# Side-chain swaps in a minibinder against a bacterial RCK protein

Target sequence, from a bacterial RCK N-terminal domain-containing protein: METFLILGAGRFGSLALQRILARKKVPRLVVVDRDGHVLEKRRENSVETVEQDAIDFLLHYPGLGSEWIVPAIPVHVAFAWLCRQLARKGAVTQLAVPSILDQKVPNSLRAKTGALYASFATFRCPDDCDEPEESCTVTGEVREADLFDVVRNIEVEGYVTLVVRSHQLAPGVGGYQLSVLWRLLEEARSTEKDILVATACRCHGVIDALRWEPTR

Starting 68-residue minibinder: MNEGKTREELIEILKEMFEEYGIDPDEFIEKIKQELTKTEMRKLIVIAKHMHSPDEIIFMLNEILGEN

Predicted complex (target, then binder):
């Protein structure tokens, strides 16, 4: 049985819920939001609700690793979670993504926080794309590159690049398994370099950067 | 794609996109006018067009415009 952890119960968390429920096999659904009033509308049809901050929820969730995380809050979830995990045993500093990356990803747009957004302008992934291995379902053409692979291959001196691939779980709904975050943390702890953390699907993504100074 | 468009044309494209996604254009459009160049508006349109979640778009807008 698949378990989906929908982080956020606002308009877009509700859309994710509806679209995942429209799948043939009804999974276990857990919807997380800080606002109990928003959650009251979601309690029917085998939907569990949790009134809690979404990152706090993930930090303490006793999962098996196979659960799907569905980010539906205005936070770079993987980055925020990783920062919280690393901060348990050291100092964490958010860094601006190095400016050289503006040239290494397509259609880059830099945020004032130092995060870097990217997108392939020529990809038109439909909401219901089944993600065929070698081609786009809309055009039938072989896809030249997937953004998560482009980012994964970036080499910047002094940095390791860690990528969380977002999978299309339903039309307009992206997510990744909890075990991916566990591997992200393991990889982050295994380096003395600064860390680039990206979440990306085939066509768009976001990159953040951090420095971790572990305690002794 | 949008290379020959004026700032006003780009702003109208952004308003239309926000409305299509259910995002209140009044929340962001004035800051976009004040803070983004034409090139940045074109990139924003491209990135937002390929995002499938309005939450992702709103988060990106707050990150780019400095409102969190």

The target site comprised strand residues including L109, A111, Y117, S119 and H204, loops around P74, K112 and R124, and helical R11 and F12. All structures and binding outcomes here were predicted by computation, and none was measured. Each trial applied script-chosen swaps to the best design so far, called the parent sequence, and was compared with it.

## Trial 1

The binder's fourth helix received E to R at position 56 and L to H at position 65. The starting design had no reliable placement on the target, so neither old residue had assignable contacts. The pair was predicted to impair binding and was discarded. The variant also lacked a clear placement, leaving the cause unknown.

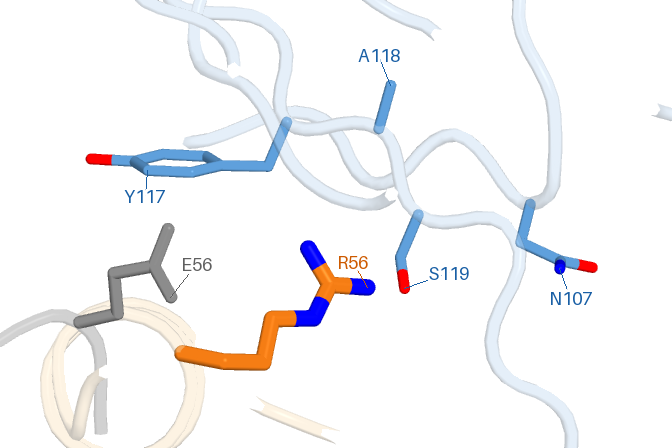
Overlay of E to R at position 56 near target N107, Y117 and S119, with the old side chain gray, the new one orange and target residues blue. Dashes in these pictures mark polar contacts in a single prediction; a bond that most other predictions lack is treated as absent in the text.

## Trial 2

E to D at position 63 shortened an acid in helix 4, again with no known contacts. Predicted binding was essentially unchanged, and the parent sequence stayed. The binder's placement remained uncertain.

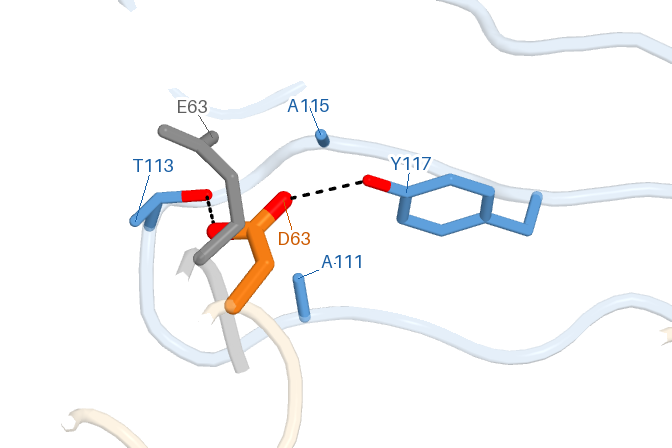
E to D at position 63, beside target A111, T113 and Y117.

## Trial 3

Helix 4 took F to E at position 59 and I to V at position 64, where contacts were still undefined. Together they were predicted to improve binding, and both were carried forward. A defined complex emerged: binder E59 lay against target P74, V75 and H76 and hydrogen-bonded to the H76 backbone and Y117. Binder V64 met target L109 and A111. An acid may have suited the loop's polar groups, and valine the nonpolar strand, but their contributions were not separated.

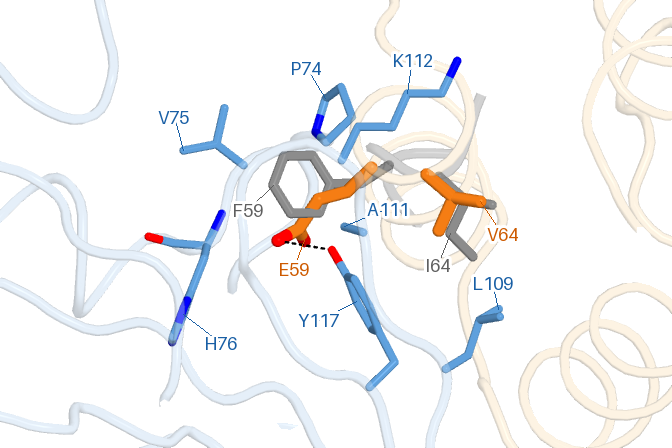
F to E at position 59 and I to V at position 64, with target P74, H76, L109, A111 and Y117.

## Trial 4

L to E at position 44 replaced a helix 3 residue that rested on target L109. The swap was predicted to impair binding severely and was dropped. The binder no longer docked reliably, probably because a charge was poorly tolerated against that hydrophobic side chain.

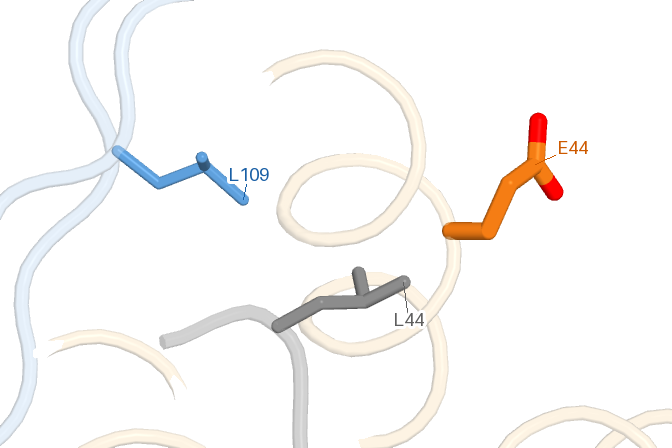
Overlay of L to E at position 44, beside target L109.

## Trial 5

I to V at position 47 trimmed a helix 3 side chain touching target L109, Y117 and S119. This was predicted to impair binding, so isoleucine stayed. Valine reached only S119, and hydrogen bonds from binder E59 to target Y117 and binder E63 to target T113 disappeared. Isoleucine's extra carbon probably filled space over the strands.

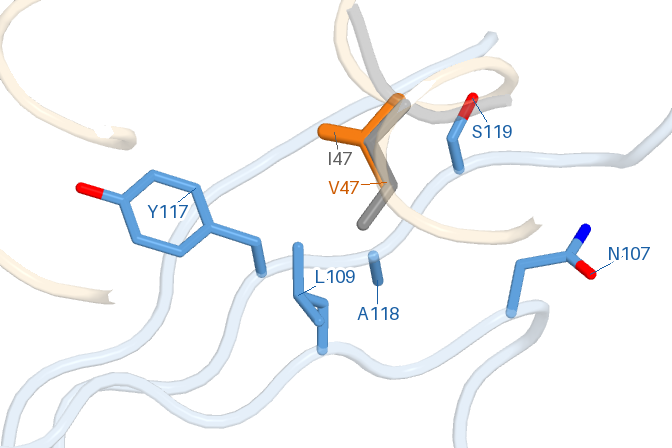
I to V at position 47, with target L109, Y117 and S119.

## Trial 6

E to D at position 59 shortened the acid bonded to target Y117 and the H76 backbone. The swap was predicted to improve binding and was kept. Aspartate retained the backbone bond and contact with target P74 and V75 but gave up Y117, while the backbone of binder L65 gained a hydrogen bond to target K112. The shorter acid may have fitted the loop more comfortably.

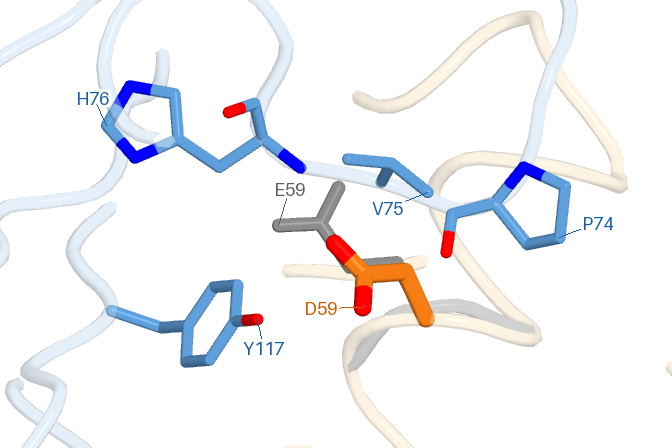
E to D at position 59, with target P74, V75, H76 and Y117.

## Trial 7

Helix 3 received K to W at position 49 and H to S at position 50. The lysine had grazed target R124. The histidine had contacted target A121, C203 and H204, with hydrogen bonds to S119, H204 and the F123 backbone. Predicted to improve binding, both swaps entered the parent sequence.

Binder W49 spread across target T122, F123 and R124 and formed a backbone hydrogen bond with C125, while serine preserved the S119 and H204 bonds. Nearby, binder H52 gained contacts with target P126 and D127. A broad ring beside a small polar residue may have matched this loop better, though neither swap was tested alone.

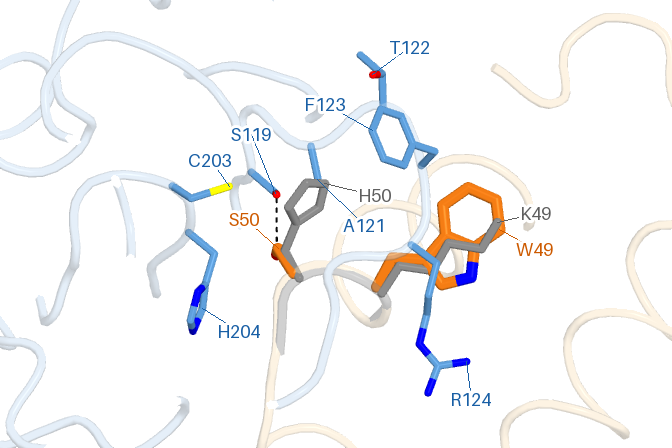
K to W at position 49 and H to S at position 50, with target S119, T122, F123, R124 and H204.

## Trial 8

D to K at position 59 was paired with V to Q at position 64. The aspartate had bonded to the target H76 backbone, and the valine had touched target L109 and A111. The pair was predicted to impair binding greatly and was rejected. Lysine bonded to target Y117 instead of H76, and glutamine lost A111. Either the charge reversal or the added polarity on the strand could have been responsible.

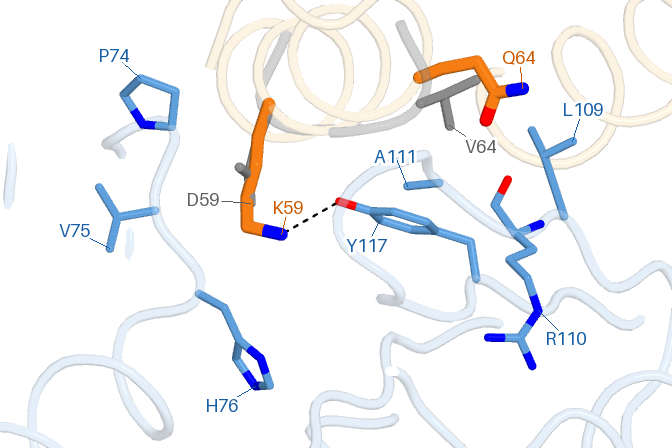
D to K at position 59 and V to Q at position 64, with target H76, L109, A111 and Y117.

## Trial 9

This trial combined S to R at position 53, E to K at position 56 and E to R at position 63. The loop serine had touched target F12, and the glutamates had hydrogen-bonded to target H204 and T113, respectively. The set was predicted to impair binding and was not kept. Binder R53 bonded to the target P71 backbone and binder R63 formed a salt bridge with target D208, but the T113 bond vanished, as did that between binder D59 and target H76. These losses may have outweighed the gains.

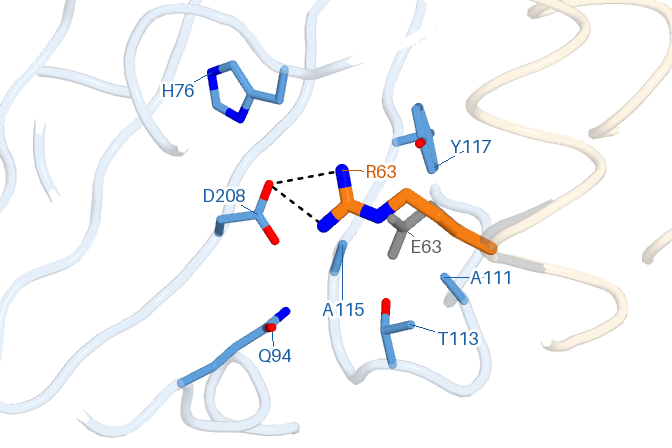
E to R at position 63, with target T113, Y117 and D208.

## Trial 10

S to L at position 53 altered the loop between helices 3 and 4, where serine touched target F12. Binding was predicted to be severely impaired, and serine stayed. No dependable complex remained. Despite its aromatic neighbour, this position probably needed a polar residue, perhaps to cap the start of helix 4.

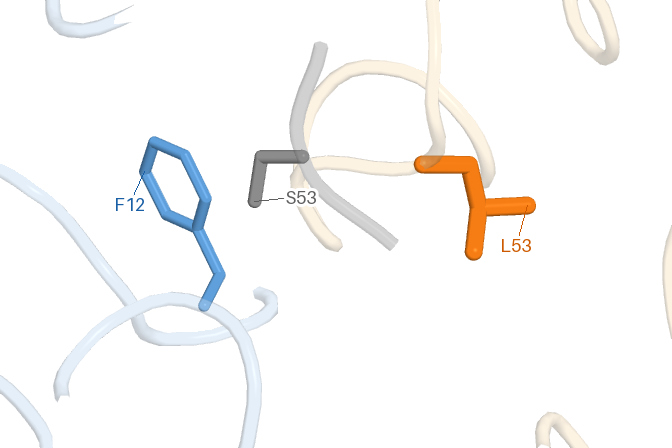
Overlay of S to L at position 53, beside target F12.

## Trial 11

The swaps were E to D at position 40, I to V at position 47 and E to R at position 56. Binder E40 and I47 had both touched target L109, and binder E56 had bonded to target H204. The combination was predicted to impair binding sharply and was discarded. The binder's placement became uncertain. Valine had been unfavourable alone and likely contributed, but the other swaps' shares were unknown.

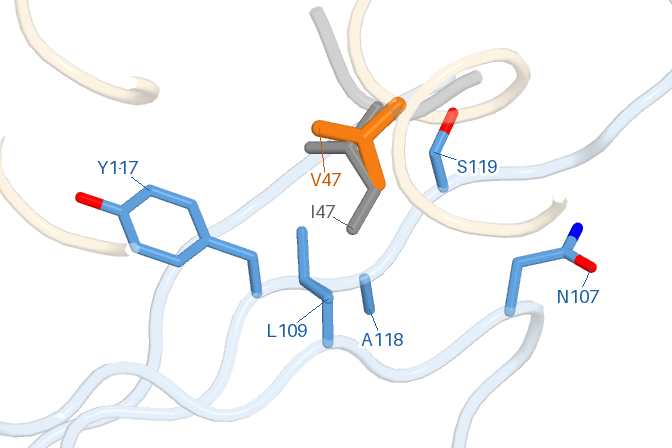
I to V at position 47, near target N107, L109, Y117 and S119.

## Trial 12

M to D at position 60 replaced a helix 4 residue lying against target Y117. The swap was predicted to impair binding greatly, so methionine remained. The variant had no settled docking position, plausibly because a short, charged side chain could not replace nonpolar packing on the ring.

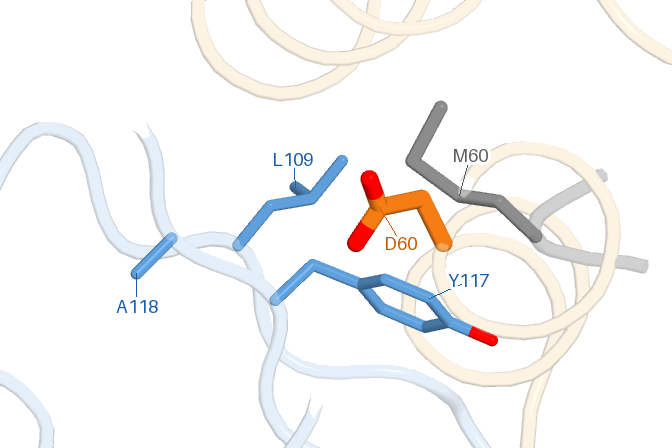
Overlay of M to D at position 60, with target L109, Y117 and A118.

## Trial 13

Y to E at position 21, in helix 1, accompanied V to Y at position 64. The old tyrosine's backbone had bonded to target R11, and the valine had met target L109 and A111. Predicted to impair binding strongly, the pair was dropped. Binder E21 traded the R11 bond for a salt bridge with target R124, and binder Y64 added target R110, while binder E40 lost target L109. Crowding at the strand or removal of the helix 1 ring might have been the cause.

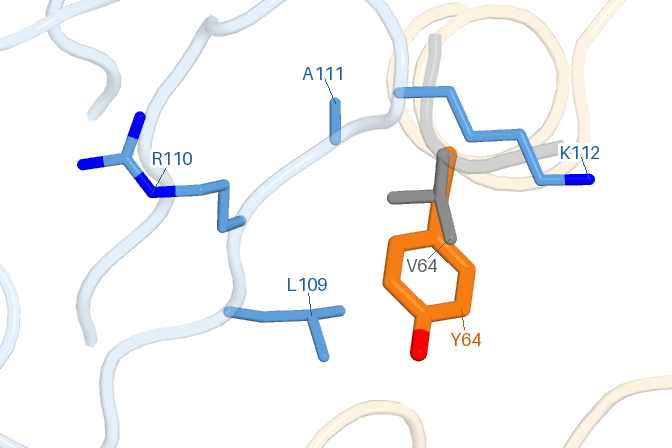
V to Y at position 64, with target L109, R110, A111 and K112.

## Trial 14

The binder received Y to D at position 21, L to I at position 44 and M to Y at position 51. On the target, the tyrosine had contacted R11, the leucine L109, and the methionine Y117 and H204. The set was predicted to impair binding severely and was rejected. Binder D21 gained a salt bridge with target R124 and isoleucine kept L109, but binder Y51 lost Y117 and binder D59 lost its bond to target H76. The new salt bridge apparently could not offset the other changes.

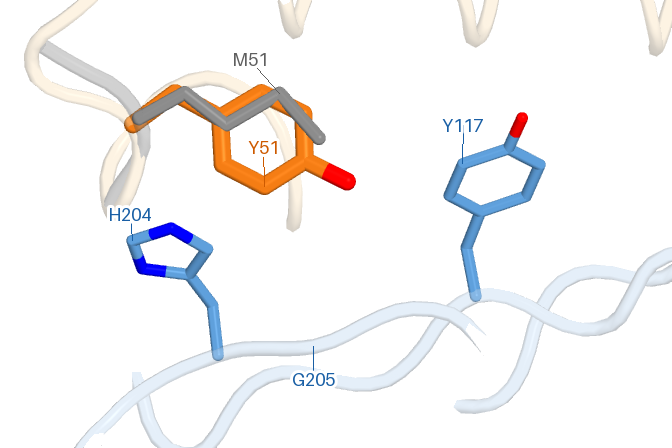
M to Y at position 51, with target Y117, H204 and G205.

## Trial 15

H to K at position 52 changed a loop residue that touched target D127 and G172 and bonded to the P126 backbone. This swap was predicted to improve binding and was retained. Lysine only brushed G172, so direct contacts did not explain the gain. Longer-range attraction to target D127 was one possibility.

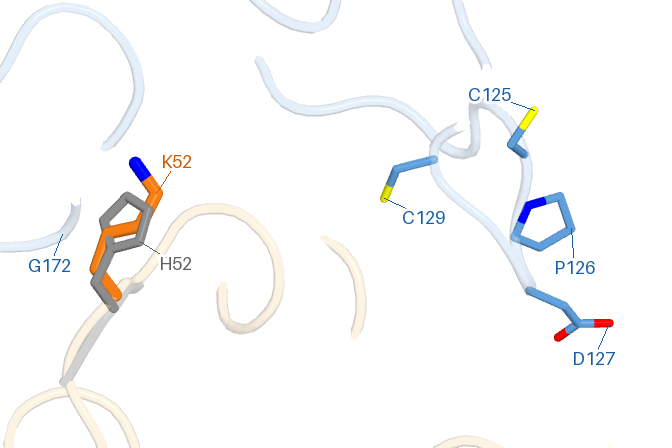
H to K at position 52, with target P126, D127 and G172.

## Trial 16

V to L at position 46, S to N at position 53 and E to A at position 63 came together. On the target, the valine had touched N107 and A121, the serine F12, and the glutamate K112, T113 and Y117. Binding was predicted to improve, and all three were carried forward.

Binder L46 reached target T122, and binder N53 kept F12 while bonding to the target P71 backbone. Binder A63 lost the T113 hydrogen bond but kept its packing and its backbone bond with K112. Removing an acid near target D208 may have helped, although no swap could be credited individually.

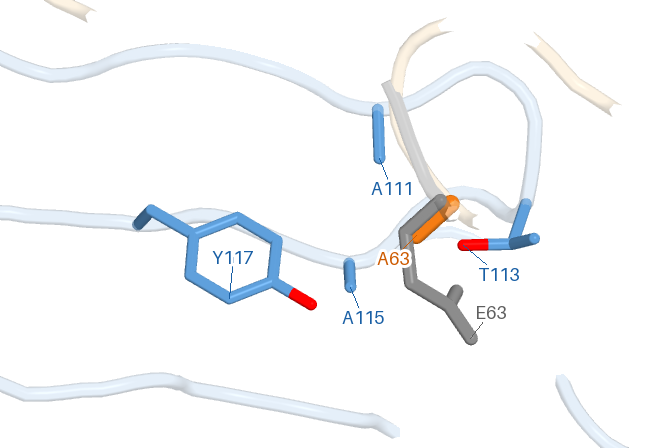
E to A at position 63, with target A111, T113 and Y117.

## Trial 17

D to Y at position 55 enlarged a helix 4 residue set against target A72, I73 and P74. It was predicted to impair binding, and aspartate stayed. Tyrosine added contact with target F12, but binder D59 switched its hydrogen bond from the target H76 backbone to Y117. The ring may have nudged the helix out of register with the loop.

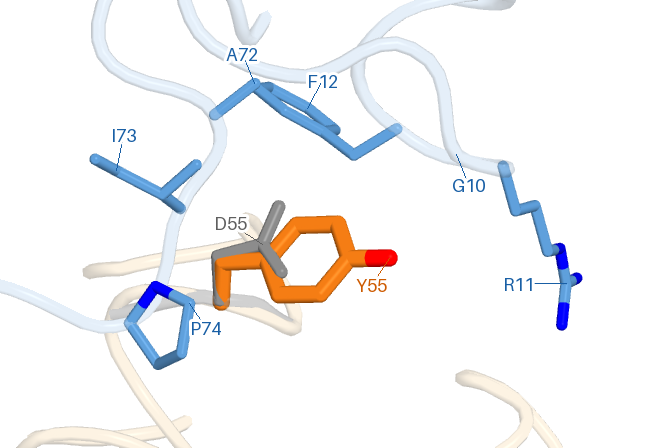
D to Y at position 55, with target F12, A72, I73 and P74.

## Trial 18

E to D at position 20 joined L to A at position 46 and I to V at position 47. The glutamate had formed a salt bridge with target R124, the leucine had touched target T122, and the isoleucine had covered target L109 and Y117 through S119. The set was predicted to impair binding and was discarded. Aspartate kept the salt bridge, alanine exchanged T122 for target N107 and S119, and valine again lost L109. Reduced helix 3 packing was a likely cause.

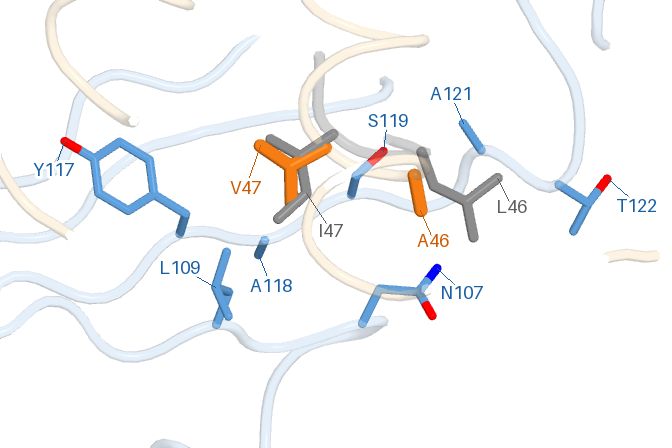
L to A at position 46 and I to V at position 47, with target N107, L109, Y117, S119 and T122.

## Final design and the target's preferences

The best design, from trial 16: MNEGKTREELIEILKEMFEEYGIDPDEFIEKIKQELTKTEMRKLILIAWSMKNPDEIIDMLNAVLGEN

It carried L46, W49, S50, K52, N53, D59, A63 and V64, had a confidently modelled interface, and was predicted to bind far better than the starting design.

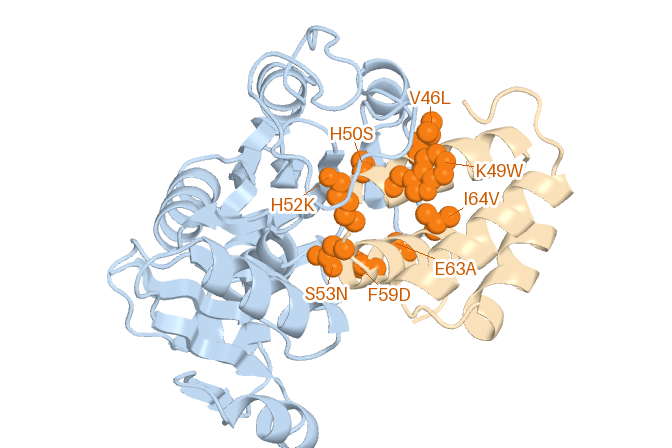
The final complex, with the target pale blue, the binder pale orange and side chains that differ from the start as orange spheres.

The predictions favoured nonpolar binder residues L44, I47, M51, M60 and V64 over the target strand surface around L109, A111 and Y117. They also favoured a short acid at binder position 59, bonded to the target H76 backbone, and lysine at 52 near target D127. Support for L46 and W49 along the target's T122 to R124 loop, a small hydrogen-bonding S50, a compact polar N53, A63 and V64 came from combined swaps, as did that for M51.

Single swaps argued against acids at binder positions 44 and 60, a shorter side chain at 47, leucine at 53 and tyrosine at 55. Overall, predicted binding favoured preserving the hydrophobic patch and the H76 backbone bond over adding salt bridges at their expense.